# A nanobody against the divalent-cation tolerance protein CutA

The starting design was a nanobody (VHH) that lay against CutA from Actinomycetota, using its three CDR loops and one face of its framework. Every structure and every effect on binding described here was computed rather than measured.

Target sequence: MTDACVVLTTFENRDQARPVIDALISERLVACVQMMDIESSYTWQGVVEHEPEVLVLIKTTTVVYPMLEKRLAELHPYDVPEILQIPVASGSRAYLAWMAENTR

Starting design: QVQLVESGGGSVQAGGSLRLSCAASGVTFSIFYMGWFRQAPGKQREFVAAINWNDGSTYYADSVKGRFTITRDNAKNTMYLQMDSLKPEDTAVYYCNAIISDEDGIYHAYWGQGTQVTVSS

In silico complex, binder last:
């Protein structure tokens, strides 16, 4: 296992995400953020819903993750936001070094 | 301590207009973003609009683009939402949101109490 992880979260759209992402970057909790349009399917009040969302992939380190989780939960506009850590088993040395340099 | 107070909600006929205000008090450092969210009964809270406090850039949900206008008054730490061409589906409690830094450069989210907007057909 490396010292890196990818954190998954979702937002309604990119404009909803922007203030949160900008704050996390300003606190140096993330090295970079990638976003892609998705469709989320889930049960809501007994009905299966299909809604467009934005999946956000946050590149950070395992050392930073506990603070990132806390800050993201406090800043995120959802009541119960998705916050999932995926550890990075391996990566290129240069990229992993860059991630470490750009986080606390 | 930071408080956000919304005002300007009410009832209006479809096609009408309302103007919401949100005043931030107790701000000792800097506002980063302010914005509006809304929640209709039985639904999740959804994004309406936001404004970057530093450069004035504005962002809107597709459902309100062209009908709603967000503005700010930096001197009063107040933002406004001009809502024109209102539709019954705009009926919701509207919440003010702000992201504000503290002295250590940590950003915090604050929420107002909400103001009811009702649009009848």
């Amino acid at each position: 296992m490396t010292d890196a992880c990818v954190v998954l979260t979702t937002f309604e759209n990119r404009d909803q995400a922007r203030p949160v992402i900008d704050a996390l970057i300003s606190e140096r909790l993330v090295a970079c953020v990638q976003m892609m349009d998705i469709e989320s399917s889930y049960t809501w009040q007994g009905v299966v819903e299909h809604e467009p969302e934005v999946l956000v992939l946050i590149k950070t380190t395992t050392v930073v993750y506990p603070m990132l989780e806390k800050r993201l939960a406090e800043l995120h506009p959802y009541d119960v936001p998705e916050i999932l850590q995926i550890p990075v088993a391996s990566g290129s040395r240069a990229y992993l070094a860059w991630m470490a340099e750009n986080t606390r | 301590q930071v408080q956000l107070v919304e005002s300007g909600g009410g009832s209006v006929q479809a096609g009408g207009s309302l103007r919401l205000s949100c005043a931030a008090s107790g701000v000792t450092f800097s506002i980063f973003y302010m914005g509006w969210f809304r929640q209709a009964p039985g639904k999740q809270r959804e994004f309406v609009a936001a404004i970057n406090w530093n450069d004035g850039s504005t962002y809107y949900a597709d459902s309100v683009k062209g009908r709603f206008t967000i503005t700010r008054d930096n001197a009063k730490n107040t933002m406004y939402l001009q809502m024109d061409s209102l539709k019954p589906e705009d009926t919701a409690v509207y919440y003010c949101n702000a992201i504000i830094s503290d002295e250590d450069g940590i950003y915090h989210a604050y929420w107002g109490q909400g103001t009811q907007v009702t649009v009848s057909s």

In CDR1, Phe32 and Tyr33 rested on the target helix bearing Pro19, Asp22 and Ala23, while Tyr59 of CDR2 covered the start of that helix. CDR3 reached its far end and the neighbouring target residues Arg71 and Leu75. From the framework, Phe37, Phe47 and Trp111 lay around target Gln16 and Pro77, and Arg45 formed a salt bridge with target Asp79.

## CDR1 and CDR2 along the helix

The first candidate, Phe32Ile in CDR1, was predicted to bind far worse. Phenylalanine had lain against target Asp22 and Ala23, whereas isoleucine gave no reliable binding pose. A flat ring may cover the small alanine better than a branched side chain can.

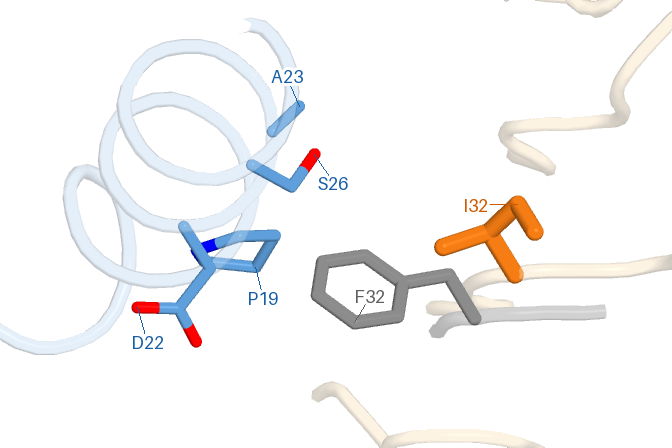
Phe32Ile is shown with the old side chain in gray, the new one in orange, and target Pro19, Asp22, Ala23 and Ser26 in blue. These views use one predicted model apiece and draw its polar contacts as dashes; the text follows the consensus of the predictions, so the two can differ.

Tyr59Asn in CDR2 came out far behind in the prediction. Tyrosine had touched target Asp15 and Arg18, and the altered nanobody could not be placed with confidence. Asparagine was perhaps too short to span that turn of helix.

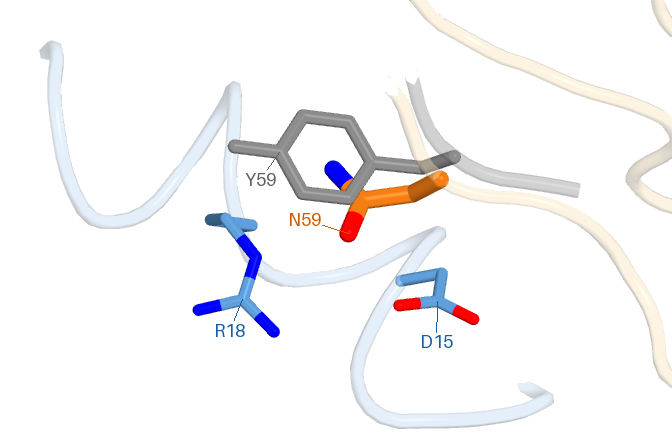
Tyr59Asn is shown beside target Asp15 and Arg18.

Pairing Tyr33Asp in CDR1 with Ile99Thr in CDR3 was predicted to diminish binding greatly. Both original residues had pressed on target Pro19, and the tyrosine had also hydrogen-bonded to target Asp22. No dependable pose emerged. Lost nonpolar surface or repulsion between aspartates could have been responsible, but the changes were not separated.

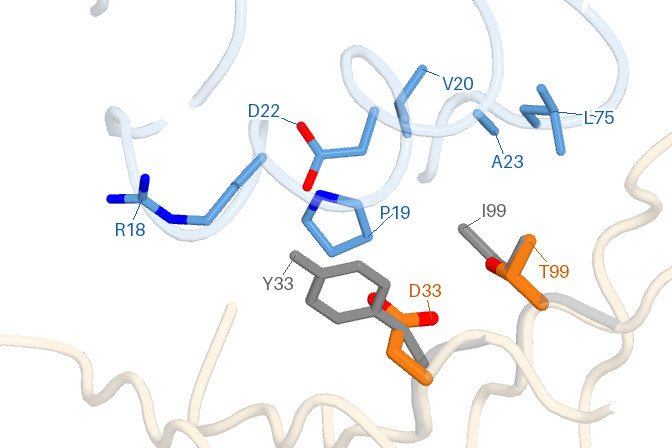
Tyr33Asp and Ile99Thr are laid onto the earlier pose, near target Pro19, Val20 and Asp22.

Tyr33Val made a far poorer predicted binder. Its placement was uncertain, but valine has neither the ring that had covered target Pro19 nor the hydroxyl to bond with target Asp22.

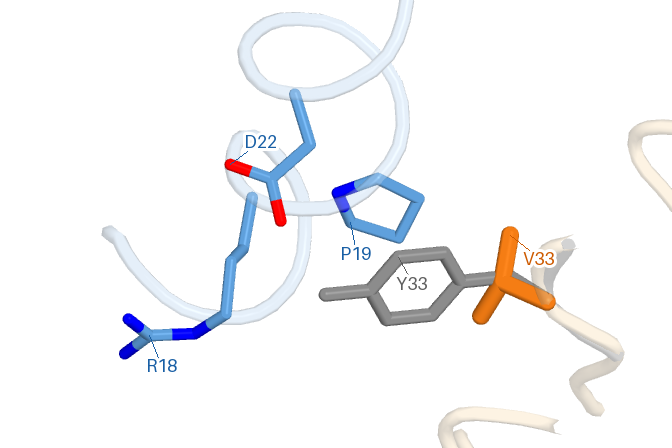
Tyr33Val is laid onto the earlier pose, beside target Arg18, Pro19 and Asp22.

## CDR3 and CDR1 among charged residues

Ile106Tyr in CDR3 was predicted to be harmless but no improvement, so the starting design remained the parent sequence. Isoleucine had contacted target Glu27 and Arg71, while tyrosine met only Glu27. Elsewhere, binder Arg45 lost its hydrogen bond to the backbone of target Pro77. These losses carried no evident cost.

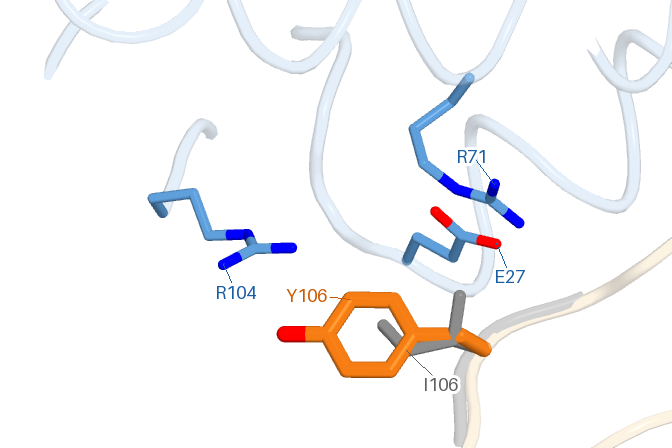
Ile106Tyr is shown with target Glu27, Arg71 and Arg104.

In CDR1, Tyr33Met was predicted to be very harmful. The contacts with target Pro19 and Asp22 gave way to an unresolved complex. Methionine is long and nonpolar, which suggested that those qualities alone could not replace the tyrosine.

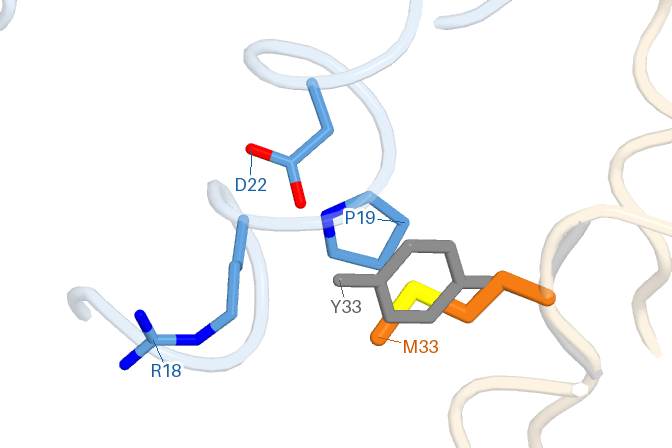
Tyr33Met is overlaid on the earlier pose, with target Arg18, Pro19 and Asp22.

With Tyr33Arg, the candidate fell far behind in the prediction. In principle, arginine could have replaced the hydrogen bond to target Asp22 with a salt bridge, yet no convincing pose appeared. It may have fitted target Pro19 poorly or been repelled by target Arg18.

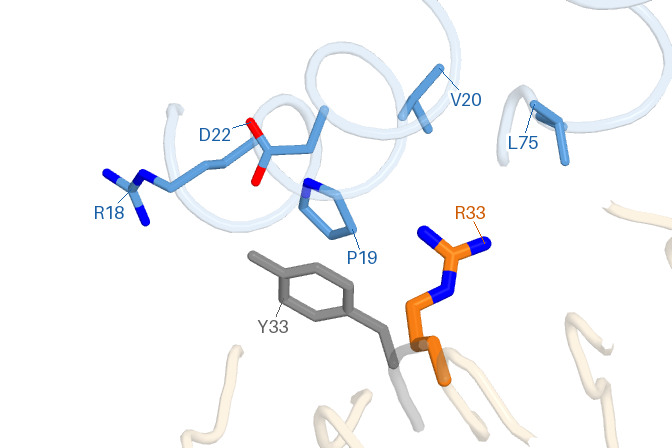
Tyr33Arg is shown among target residues including Arg18, Pro19 and Asp22.

Ile106Asp in CDR3 was predicted to boost binding, and this candidate became the parent sequence. Aspartate kept the contacts with target Glu27 and Arg71 and added salt bridges to target Arg71 and Arg104. That attraction apparently outweighed both the nearby negative charge of Glu27 and the loss of a backbone hydrogen bond from binder Tyr107 to target Arg71.

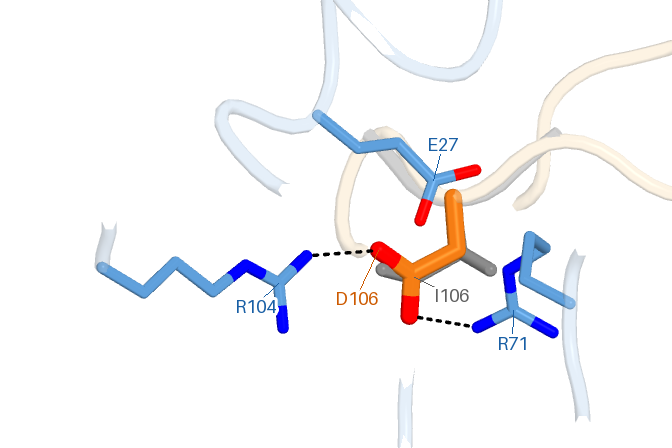
Ile106Asp is shown with target Glu27, Arg71 and Arg104.

On this new parent sequence, Tyr33Ser was predicted to bind far worse. No trustworthy pose was found. Serine retained a hydroxyl, but probably held it too near the backbone to reach target Asp22, and offered little surface to target Pro19.

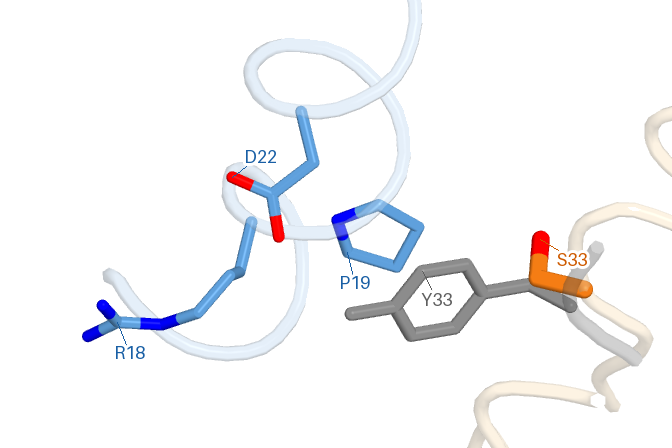
Tyr33Ser is shown near target Arg18, Pro19 and Asp22.

Gly105Arg in CDR3 came out level in the prediction and was not kept. Glycine had only grazed target Glu27, and arginine did the same, so the added positive charge found no salt bridge.

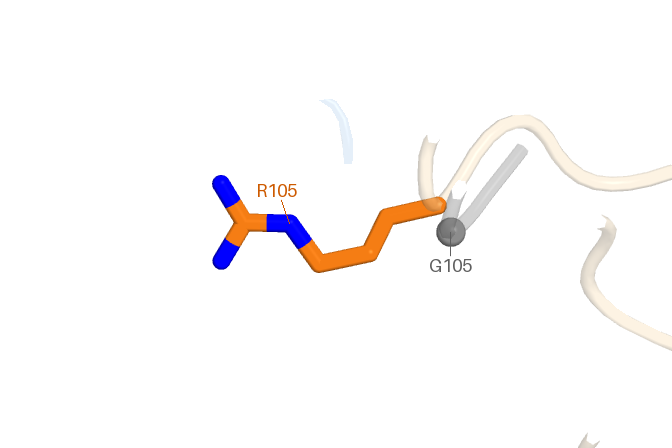
Gly105Arg is shown with no target residue close enough to draw.

Phe32Tyr in CDR1 was predicted to diminish binding sharply. The ring had rested on target Asp22 and Ala23, and adding a hydroxyl left the pose in doubt. A polar group may be awkward to accommodate there.

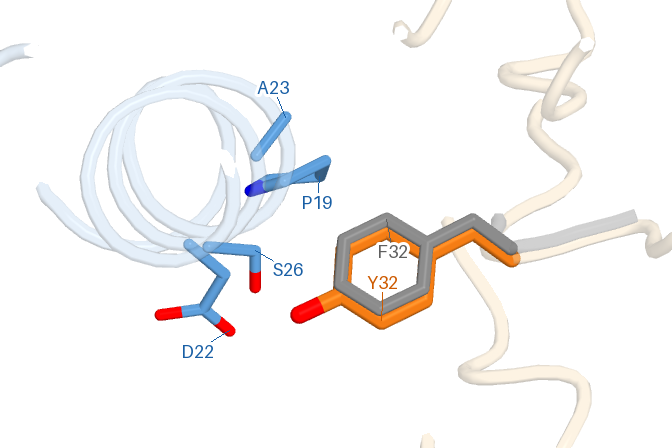
Phe32Tyr is shown beside target Pro19, Asp22, Ala23 and Ser26.

Tyr33Arg, now tried alongside the inherited Asp106, again made a far poorer predicted binder. No credible arrangement replaced the tyrosine's contacts with target Pro19 and Asp22, so the gain in CDR3 had not rescued this change.

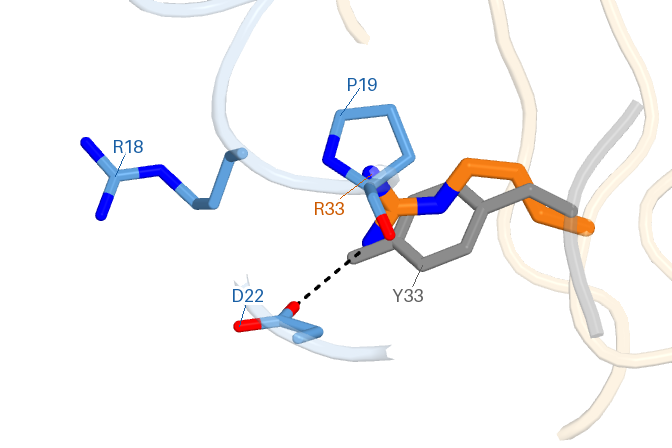
Tyr33Arg is shown with target Arg18, Pro19 and Asp22.

The Tyr33Thr candidate was predicted to bind much worse. It could not be positioned reliably, and threonine, like serine, presumably lacked the length to cover target Pro19 while bonding to target Asp22.

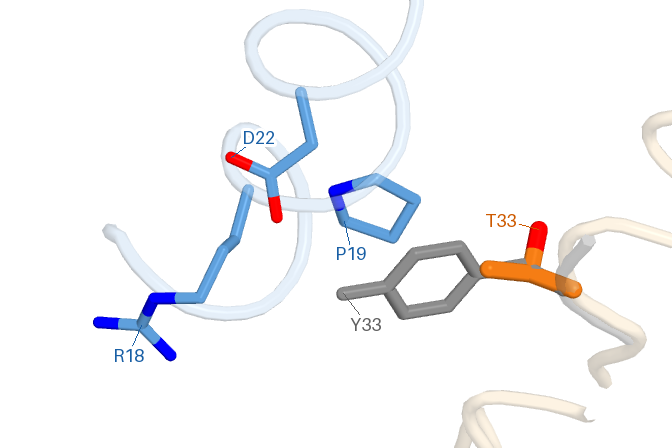
Tyr33Thr is shown next to target Arg18, Pro19 and Asp22.

Together, Asp106Glu and Tyr107Ile in CDR3 were predicted to be very harmful. Glutamate kept the salt bridge to target Arg71 but lost the one to target Arg104 and the contact with target Glu27. Isoleucine still touched target Ala23 and kept the backbone hydrogen bond to Glu27, but no longer lay against target Ser26 and Glu27 as tyrosine had.

Elsewhere, binder Phe37 left target Gln16, binder Phe32 reached target Ser26, and binder Tyr60 gained a backbone hydrogen bond to target Asp15. The sparser CDR3 contacts plausibly explained the outcome, though neither change could be blamed alone.

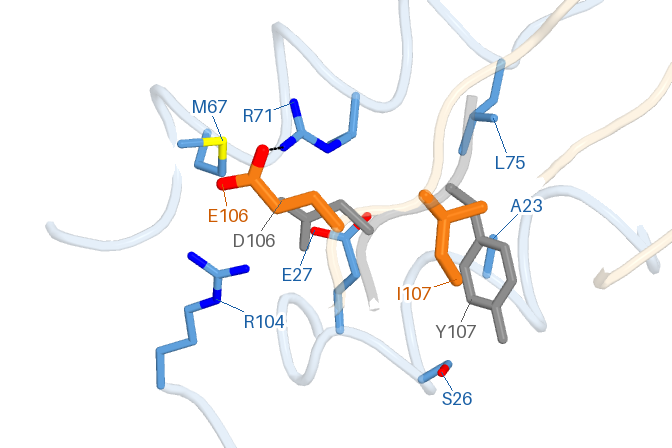
Asp106Glu and Tyr107Ile are shown with target residues including Ala23, Ser26, Glu27, Arg71 and Arg104.

## In and around CDR2

Ala50Thr in CDR2 came out ahead in the prediction and joined Asp106 in the parent sequence. Alanine had scarcely reached target Pro19, whereas threonine sat against it, and binder Tyr33 gained a contact with target Arg18. The slightly larger side chain seemed to fill spare room beside the proline.

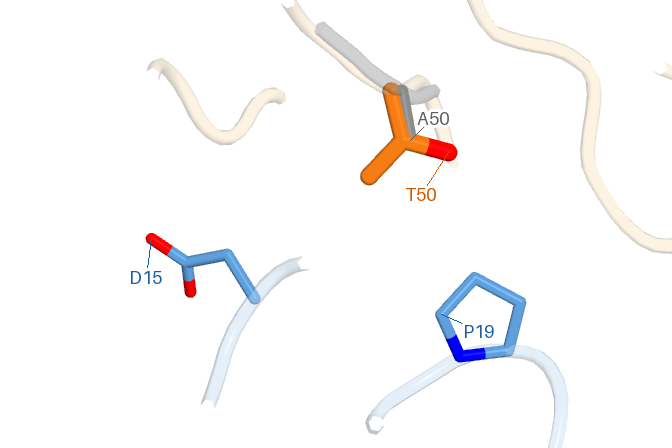
Ala50Thr is shown with target Asp15 and Pro19.

Ser57Ala, in the same loop, was predicted to be neutral and was set aside. Neither serine nor alanine made lasting contact with the target.

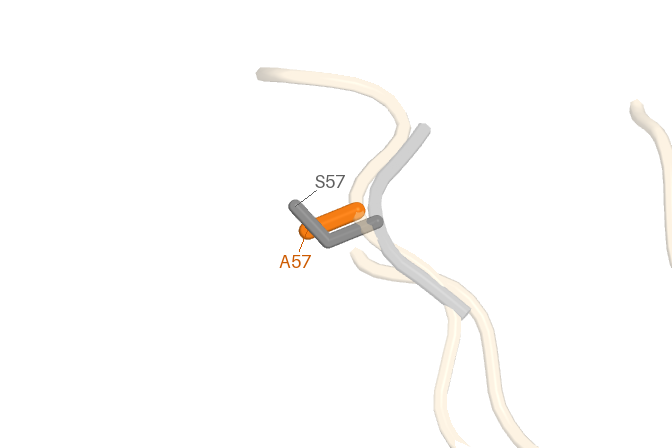
Ser57Ala is shown without target residues, none being near enough to draw.

## The aromatic contacts across the loops

Combining Ser101Leu and Tyr107Phe in CDR3 gave a better predicted binder, and both changes were carried forward. Position 101 had no stable target contact before or after. Phe107 preserved the tyrosine's contacts with target Ala23, Ser26 and Glu27 and also reached target Leu75. Its backbone still bonded to Glu27, but not to target Arg71, a bond that had reappeared in the parent sequence.

Binder Asp106 meanwhile lost its packing against target Glu27 and its salt bridge to target Arg104. A less polar ring may have suited the patch of alanine and leucine, but its contribution could not be separated from that of Leu101.

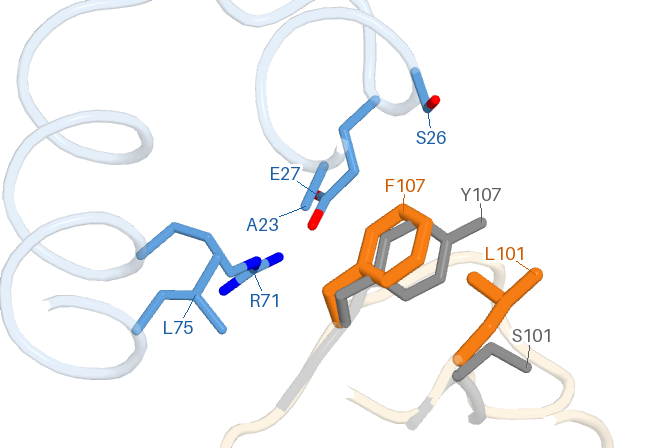
Ser101Leu and Tyr107Phe are shown with target Ala23, Ser26, Glu27, Arg71 and Leu75.

Phe32Tyr in CDR1 with Asn54Pro in CDR2 came out far behind in the prediction. Tyr32 touched target Asp22 and Ala23 just as phenylalanine had, and position 54 remained without a steady partner. Binder His108 lost its packing against target Glu74, but the contacts hardly explained so large a drop. The earlier result for Phe32Tyr alone made it the likelier cause, without clearing the proline.

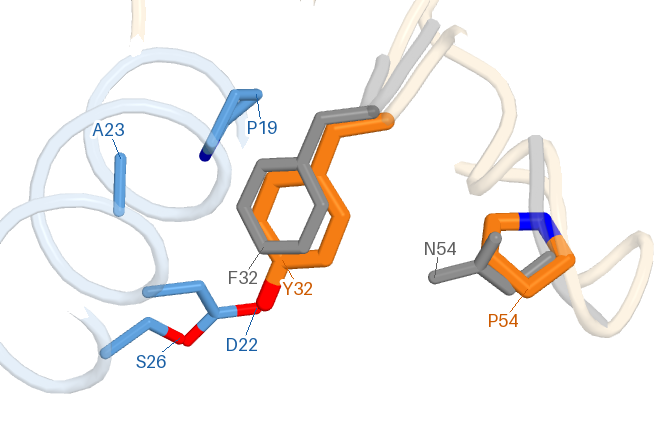
Phe32Tyr and Asn54Pro are shown with target Pro19, Asp22, Ala23 and Ser26.

Tyr59Arg in CDR2 with Phe107His in CDR3 was predicted to bind about as well as the parent sequence, which was retained. Arg59 kept the contacts with target Asp15 and Arg18, adding a salt bridge to the former while bringing like charge near the latter. His107 lost target Ser26 but kept the ring's other contacts and added a hydrogen bond to target Glu27. Binder Ile99 lost touch with target Val20. Gains and losses may have cancelled.

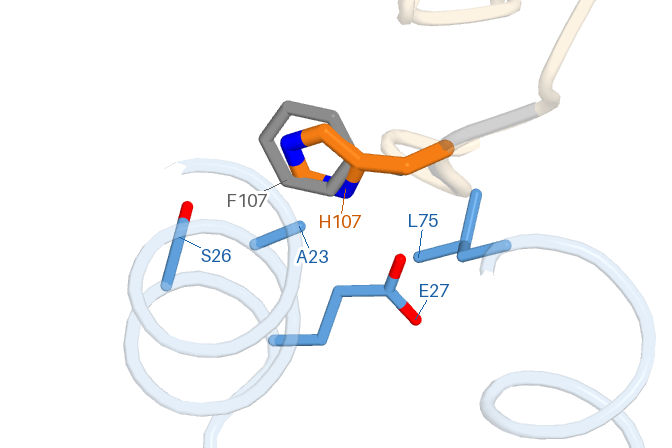
Phe107His is shown with target Ala23, Ser26, Glu27 and Leu75.

## The whole interface

The best design carried Ala50Thr, Ser101Leu, Ile106Asp and Tyr107Phe. It was predicted to bind far better than the starting design, with a confidently modelled interface.

Final design: QVQLVESGGGSVQAGGSLRLSCAASGVTFSIFYMGWFRQAPGKQREFVATINWNDGSTYYADSVKGRFTITRDNAKNTMYLQMDSLKPEDTAVYYCNAIILDEDGDFHAYWGQGTQVTVSS

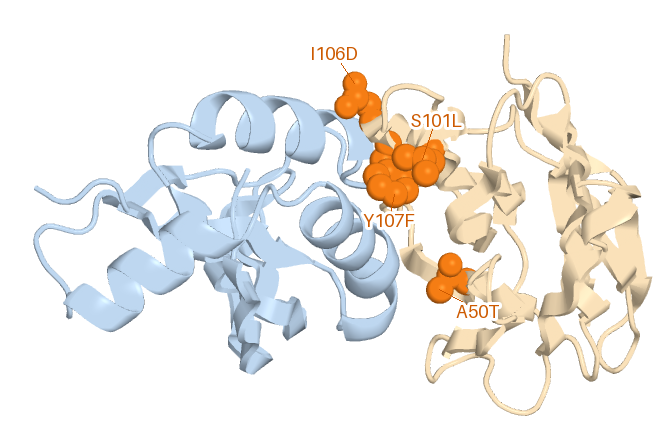
The final complex is shown with the target in pale blue, the binder in pale orange and the changed side chains as orange spheres.

The predictions favored a binder that covered the target helix from Asp15 to Glu27 with aromatic side chains. In CDR1, they preferred Phe32 over target Ala23, and Tyr33 on target Pro19 with a hydrogen bond to target Asp22. Binder Thr50 and Ile99 completed the packing around that proline, while framework Phe37, Phe47 and Trp111, never varied, remained in contact. Binder position 59 appeared to need reach, supplied by tyrosine or, in one paired change, arginine.

In CDR3, the predictions favored aspartate at 106, facing target Arg71, and a ring at 107, where the best design placed phenylalanine against target Ala23 and Leu75. They argued against branching or an added hydroxyl at binder position 32, every replacement tried at 33, a short asparagine at 59, and glutamate at 106 combined with isoleucine at 107.